Engineer: The target is a TIGR01244 family sulfur transferase from Alteromonadaceae, possibly just one domain of it. The site spans two helical stretches and the loops that follow them, and the binder is a nanobody.

Target sequence: MSIVNLNDHFSVSGELNKQQLSELIENGLTMLINVRPDNETDQQKTSREWKLLCDSLGVSYQHIPVNSGCYAKQQIALFKQVLEQQNGLVHCFCRSGTRAAHLWALSQKEQSSFQQLQRICSSKGYDLSAIKDYFAD

Starting nanobody: QVQLQESGGGLVQAGGSLRLSCAASGTGNTSTLMGWYRQAPGKEREFVATITSRGNANYADSVKGRFTISRDNAKNTVYLQMNSLKPEDTAVYYCAVHLLDEGLPVYWGQGTQVTVSS

How do they meet?

Analyst: Every structure and every verdict on binding here comes from computation, not experiment. Numbering runs sequentially along each chain, with no antibody scheme.

The binder's Leu33, Thr52, Leu100 and Leu104 cover a hydrophobic patch formed by target Leu21, Ile25 and Leu57. Binder Ser31 and Arg54 hydrogen-bond to target Glu26 and Asn27 respectively, while framework Tyr37 and Phe47 meet target Ser56 and Gly58. Each step alters the incumbent, the best design so far.

Engineer: What does L33F/L100D do?

Analyst: The model finds binding far less likely and cannot place the variant reliably. Leu33 in CDR1 and Leu100 in CDR3 both touch target Ile25. Phenylalanine may crowd that patch, and aspartate would bring negative charge near target Glu26.

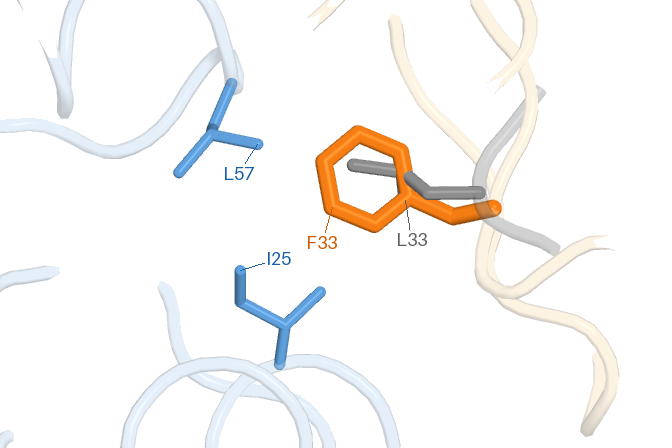
L33F is overlaid on the earlier pose by target Ile25 and Leu57, with the old side chain gray, the new orange and target residues blue. Throughout, dashed lines are the polar contacts of just the one model drawn; only those that persist from model to model count as bonds in the text.

Engineer: And N58M/H98T?

Analyst: That is less likely to bind, by the model. In CDR2, Met58 lies against target Thr30, Gly58 and Val59 but lacks asparagine's hydrogen bond to the Gly58 backbone. In CDR3, Thr98 keeps target Leu57 but loses histidine's bond to the target Ser56 backbone. Binder Leu104 also leaves Leu57. Any of these losses could matter.

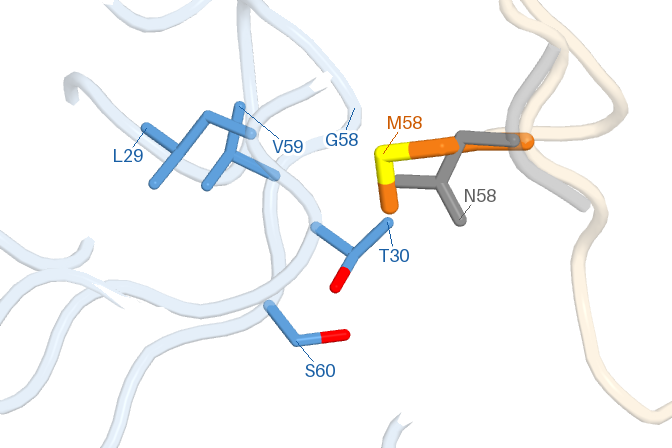
N58M is shown with target Thr30, Gly58 and Val59.

Engineer: How about T52D/E102K?

Analyst: Predicted binding is far less likely, with no dependable pose. Thr52 in CDR2 rests on target Ile25, where a charge is probably costly to bury. Glu102 in CDR3 only grazes target Lys18 and Gln19, though a lysine there might repel Lys18.

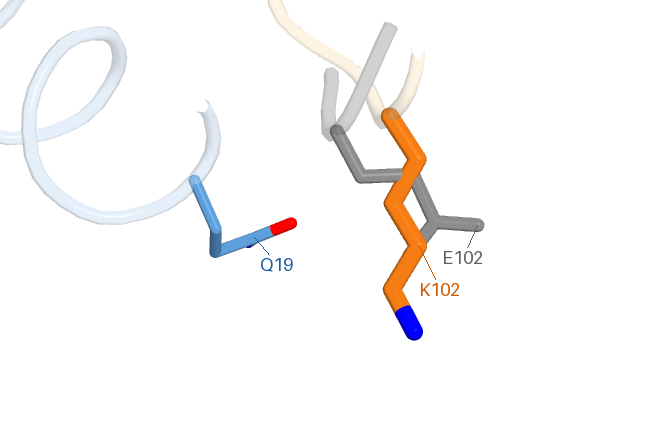
E102K is overlaid on the earlier pose near target Gln19.

Engineer: What comes of S31Y/N58S?

Analyst: It is much less likely to bind, and the model leaves its placement uncertain. Tyrosine may not fit where CDR1's small Ser31 bonds to target Glu26. Serine may be too short to replace binder Asn58's bond to the target backbone.

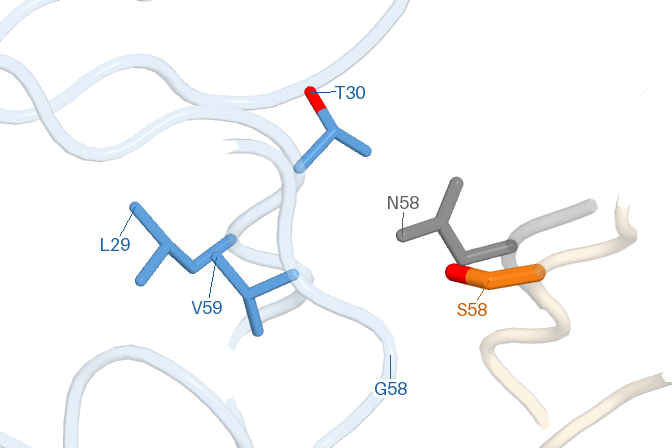
N58S appears beside target Leu29, Thr30, Gly58 and Val59.

Engineer: And L100Q/E102S?

Analyst: The model again makes binding far less likely, without a settled pose. Binder Leu100 lies across target Ser22, Ile25 and Glu26, and polar glutamine probably covers that helix face poorly. The swap at Glu102 may contribute too.

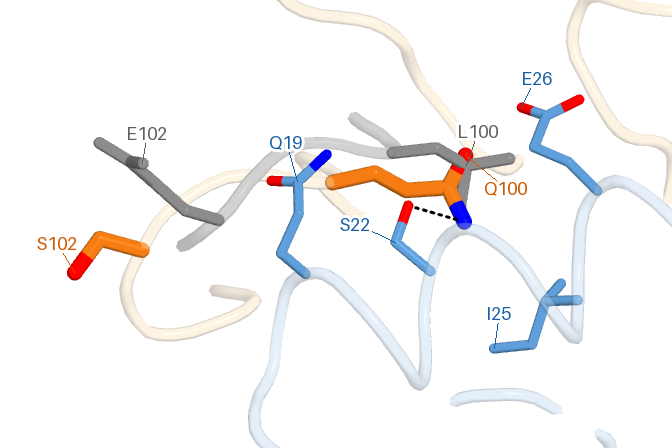
L100Q/E102S is shown with target Gln19, Ser22, Ile25 and Glu26.

Engineer: What about N56Y/H98Y?

Analyst: This is more likely to bind, by the model, and becomes the incumbent. In CDR2, Tyr56 trades a hydrogen bond to the target Glu26 backbone for packing along Glu26, Asn27 and Gly28. Binder Tyr98 keeps histidine's contacts with target Ser56 and Leu57. Broad rings may cover these surfaces better, though neither swap is isolated.

Elsewhere, the backbone bond to target Ser22 passes from binder Asp101 to Leu100, Asp101 nears the like-charged target Glu26, and binder Leu104 leaves target Leu21.

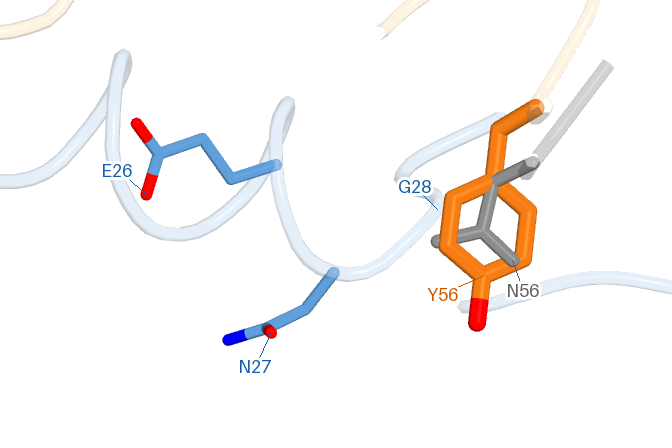
N56Y is shown against target Glu26, Asn27 and Gly28.

Engineer: How does S31G/L100V/L104N fare?

Analyst: Binding becomes far less likely in the prediction, and no trustworthy pose emerges. Glycine removes the hydroxyl that bonds to target Glu26, valine shortens the reach toward target Ile25, and asparagine puts a polar group where CDR3's Leu104 meets target Lys18 and Leu57. Each could hurt.

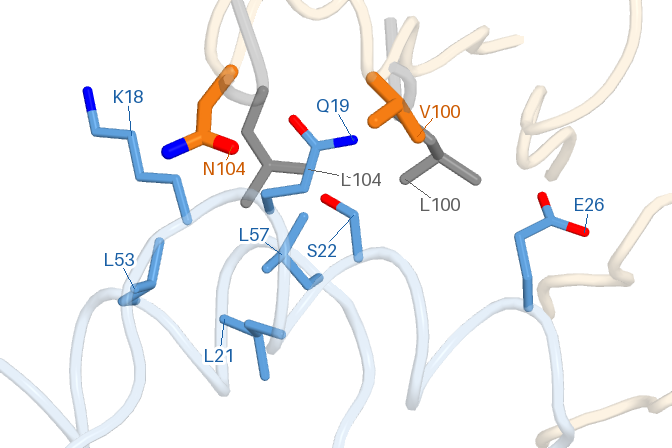
L100V/L104N appears with target Lys18, Leu21, Ser22, Glu26 and Leu57.

Engineer: And R54T/L104S?

Analyst: The model rates it far less likely to bind and cannot settle its position. Threonine probably cannot reach target Asn27 as CDR2's Arg54 does, and serine offers little of Leu104's hydrophobic surface to target Leu57.

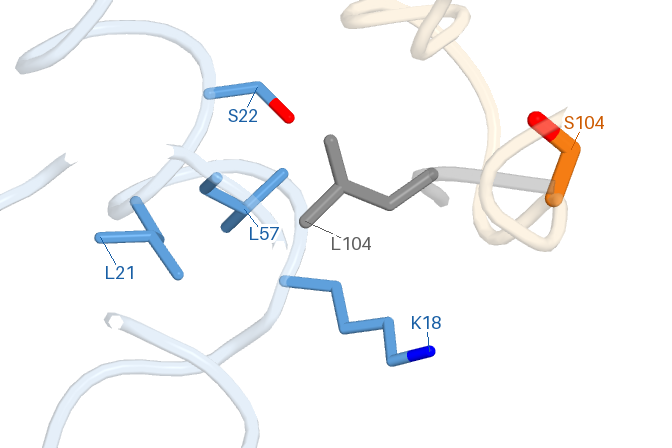
L104S is shown with target Lys18, Leu21, Ser22 and Leu57.

Engineer: What does Y56N/Y98W/P105K give?

Analyst: It is about as likely to bind, by the model, so the incumbent stays. Binder Asn56 touches only target Gly28. Trp98 rests on target Ser56 and Leu57 without tyrosine's hydrogen bond, and binder Leu33 loses Leu57. CDR3 position 105 makes no lasting contact either way. Tryptophan's larger ring may offset the losses, but the contacts leave the tie unexplained.

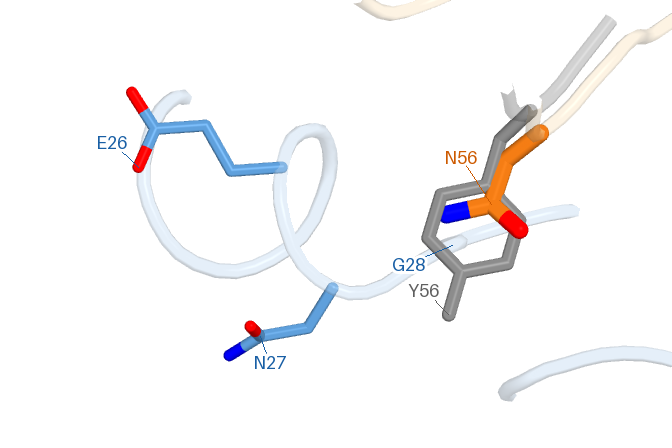
Y56N appears beside target Glu26, Asn27 and Gly28.

Engineer: How about S31A/Y56N/L100F?

Analyst: Modelled binding is much less likely, with no clear pose. Alanine cannot make Ser31's bond to target Glu26, and phenylalanine may be too bulky for Leu100's place on the helix. Y56N is tolerated in the previous step, which casts suspicion on the other two swaps.

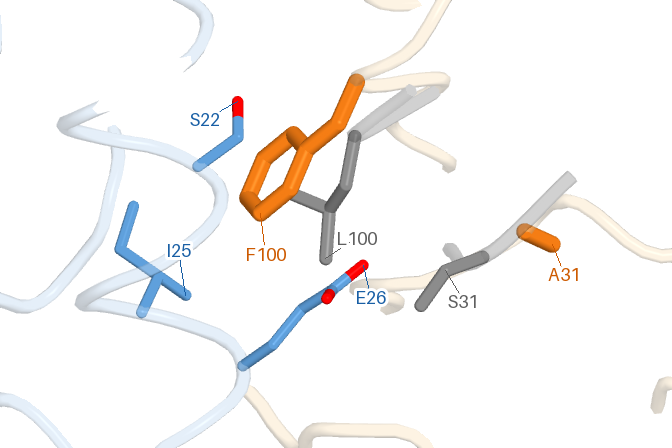
S31A/L100F is overlaid on the earlier pose by target Ser22, Ile25 and Glu26.

Engineer: And S31P/T52L?

Analyst: That is also far less likely to bind, and the model finds no reliable arrangement. Proline removes the hydroxyl facing target Glu26 and may distort CDR1. Leucine suits target Ile25 chemically but may need more room than Thr52.

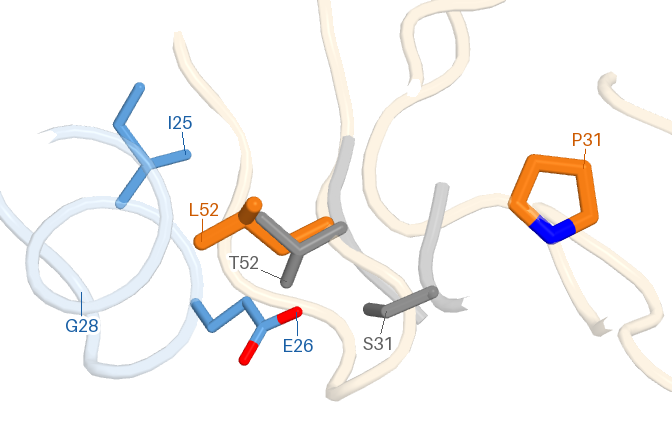
S31P/T52L is overlaid on the earlier pose by target Ile25, Glu26 and Gly28.

Engineer: What happens with Y56N/L104G?

Analyst: By the model, binding is far less likely. Gly104 gives up leucine's contacts with target Lys18 and Leu57, and binder Tyr98 loses its bond to target Ser56. Polar contacts appear instead: binder Asn56 and Tyr37 bond to the backbones of target Glu26 and Gly58, and binder Arg54 forms a salt bridge with Glu26. Given the earlier tie involving Y56N, losing Leu104 is the likelier cause.

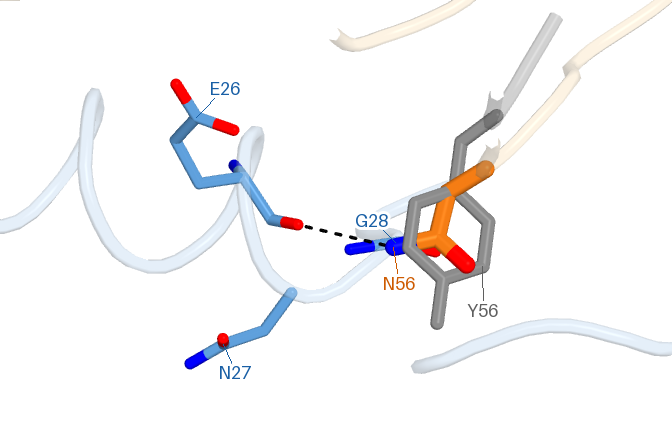
Y56N is shown with target Glu26, Asn27 and Gly28.

Engineer: And R54K/G103S?

Analyst: The model makes this more likely to bind, so it is the new incumbent. Lys54 keeps the bond to target Asn27, and CDR3's Ser103, like glycine, only brushes target Lys18.

Binder Ser31 now also presses against target Glu26, although Tyr56 leaves it, and Tyr98 adds a second bond to target Ser56. Binder Asp101 takes back the bond to target Ser22 and no longer sits close to Glu26's charge. This resettling may explain the gain, and either swap could cause it.

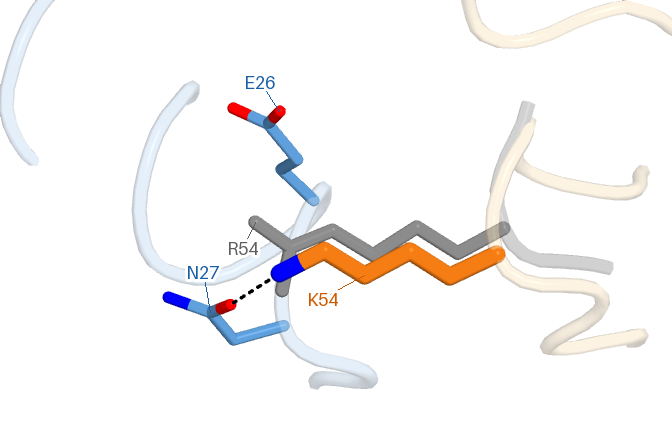
R54K appears beside target Glu26 and Asn27.

Engineer: What about T30R/S53T/N58L?

Analyst: Binding is predicted to be more likely, and all three swaps join the incumbent. Binder Asn58 by now only skims the target loops, whereas Leu58 sits against target Thr30 and Val59, whose methyl groups suit a nonpolar partner. Binder Lys54 also gains contact with target Glu26. Binder positions 30 and 53 make no steady contact before or after, so leucine is the plausible contributor, though it is not isolated.

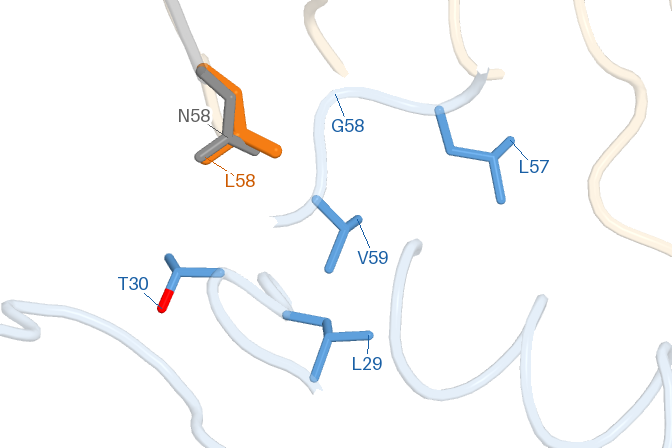
N58L is shown with target Leu29, Thr30, Gly58 and Val59.

Engineer: How does Y56N/L58N/Y98H do?

Analyst: It is far less likely to bind, by the model. The restored asparagines bond to the target backbone at Glu26, Leu29 and Gly58, but give up packing on target Asn27 and Val59. His98 lacks tyrosine's second bond to target Ser56, and binder Ser31 loses its packing on Glu26. Extra backbone bonds apparently cannot replace the fit of the three larger side chains.

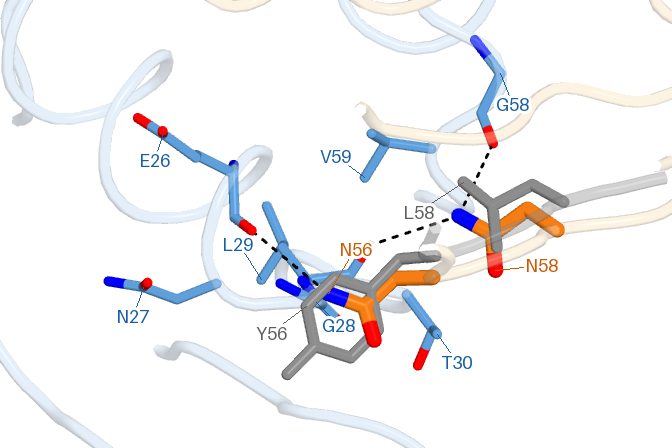
Y56N/L58N appears with target Glu26 through Thr30, Gly58 and Val59.

Engineer: And S31T/K54R/Y56S?

Analyst: The model judges binding much less likely and offers no firm pose. Threonine keeps a hydroxyl, but its methyl may crowd target Glu26, while serine lacks Tyr56's ring for covering target Asn27 and Gly28. Arg54 is compatible with earlier poses, so it seems an unlikely sole cause.

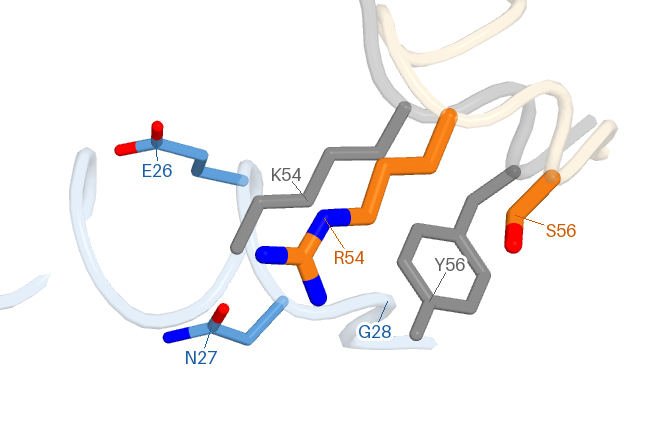
K54R/Y56S is overlaid on the earlier pose by target Glu26, Asn27 and Gly28.

Engineer: What does S31G/L58D do?

Analyst: Predicted binding is far less likely, with the placement unresolved. Glycine removes Ser31's side-chain bond to target Glu26, and aspartate probably suits target Thr30 and Val59 poorly compared with leucine.

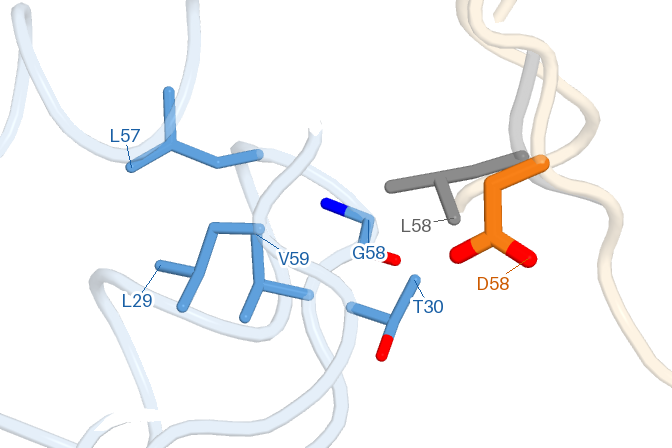
L58D is overlaid on the earlier pose near target Thr30, Gly58 and Val59.

Engineer: Which design is best overall?

Analyst: The incumbent carrying T30R/S53T/R54K/N56Y/N58L/H98Y/G103S, which the model places confidently and finds far more likely to bind than the start.

Its sequence: QVQLQESGGGLVQAGGSLRLSCAASGTGNRSTLMGWYRQAPGKEREFVATITTKGYALYADSVKGRFTISRDNAKNTVYLQMNSLKPEDTAVYYCAVYLLDESLPVYWGQGTQVTVSS

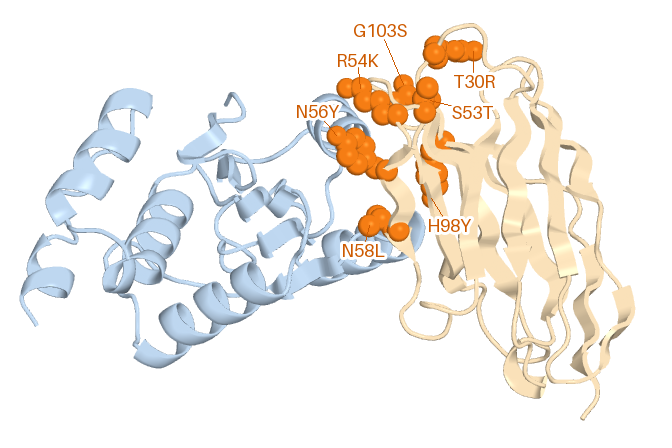
The final complex shows the target in pale blue and the binder in pale orange, with side chains that differ from the start as orange spheres.

Engineer: So what does this target want from a binder?

Analyst: The swaps all come in groups, so single-position preferences are inferences. The predictions favor leucines at binder positions 33, 100 and 104, with a compact Thr52, over target Leu21, Ile25 and Leu57. They favor a small hydrogen-bonding Ser31 at target Glu26 and a long donor such as Lys54 at target Asn27.

Around that core, they favor binder Tyr56 over target Asn27 and Gly28, binder Leu58 against target Thr30 and Val59, and binder Tyr98 bonding to target Ser56 while covering Leu57. Framework Tyr37 and Phe47 complete the interface, with no alternatives tried.

The predictions argue against replacing binder Ser31, resizing the core side chains or making them more polar, and putting aspartate at binder positions 52, 58 or 100, where it would face nonpolar target surface.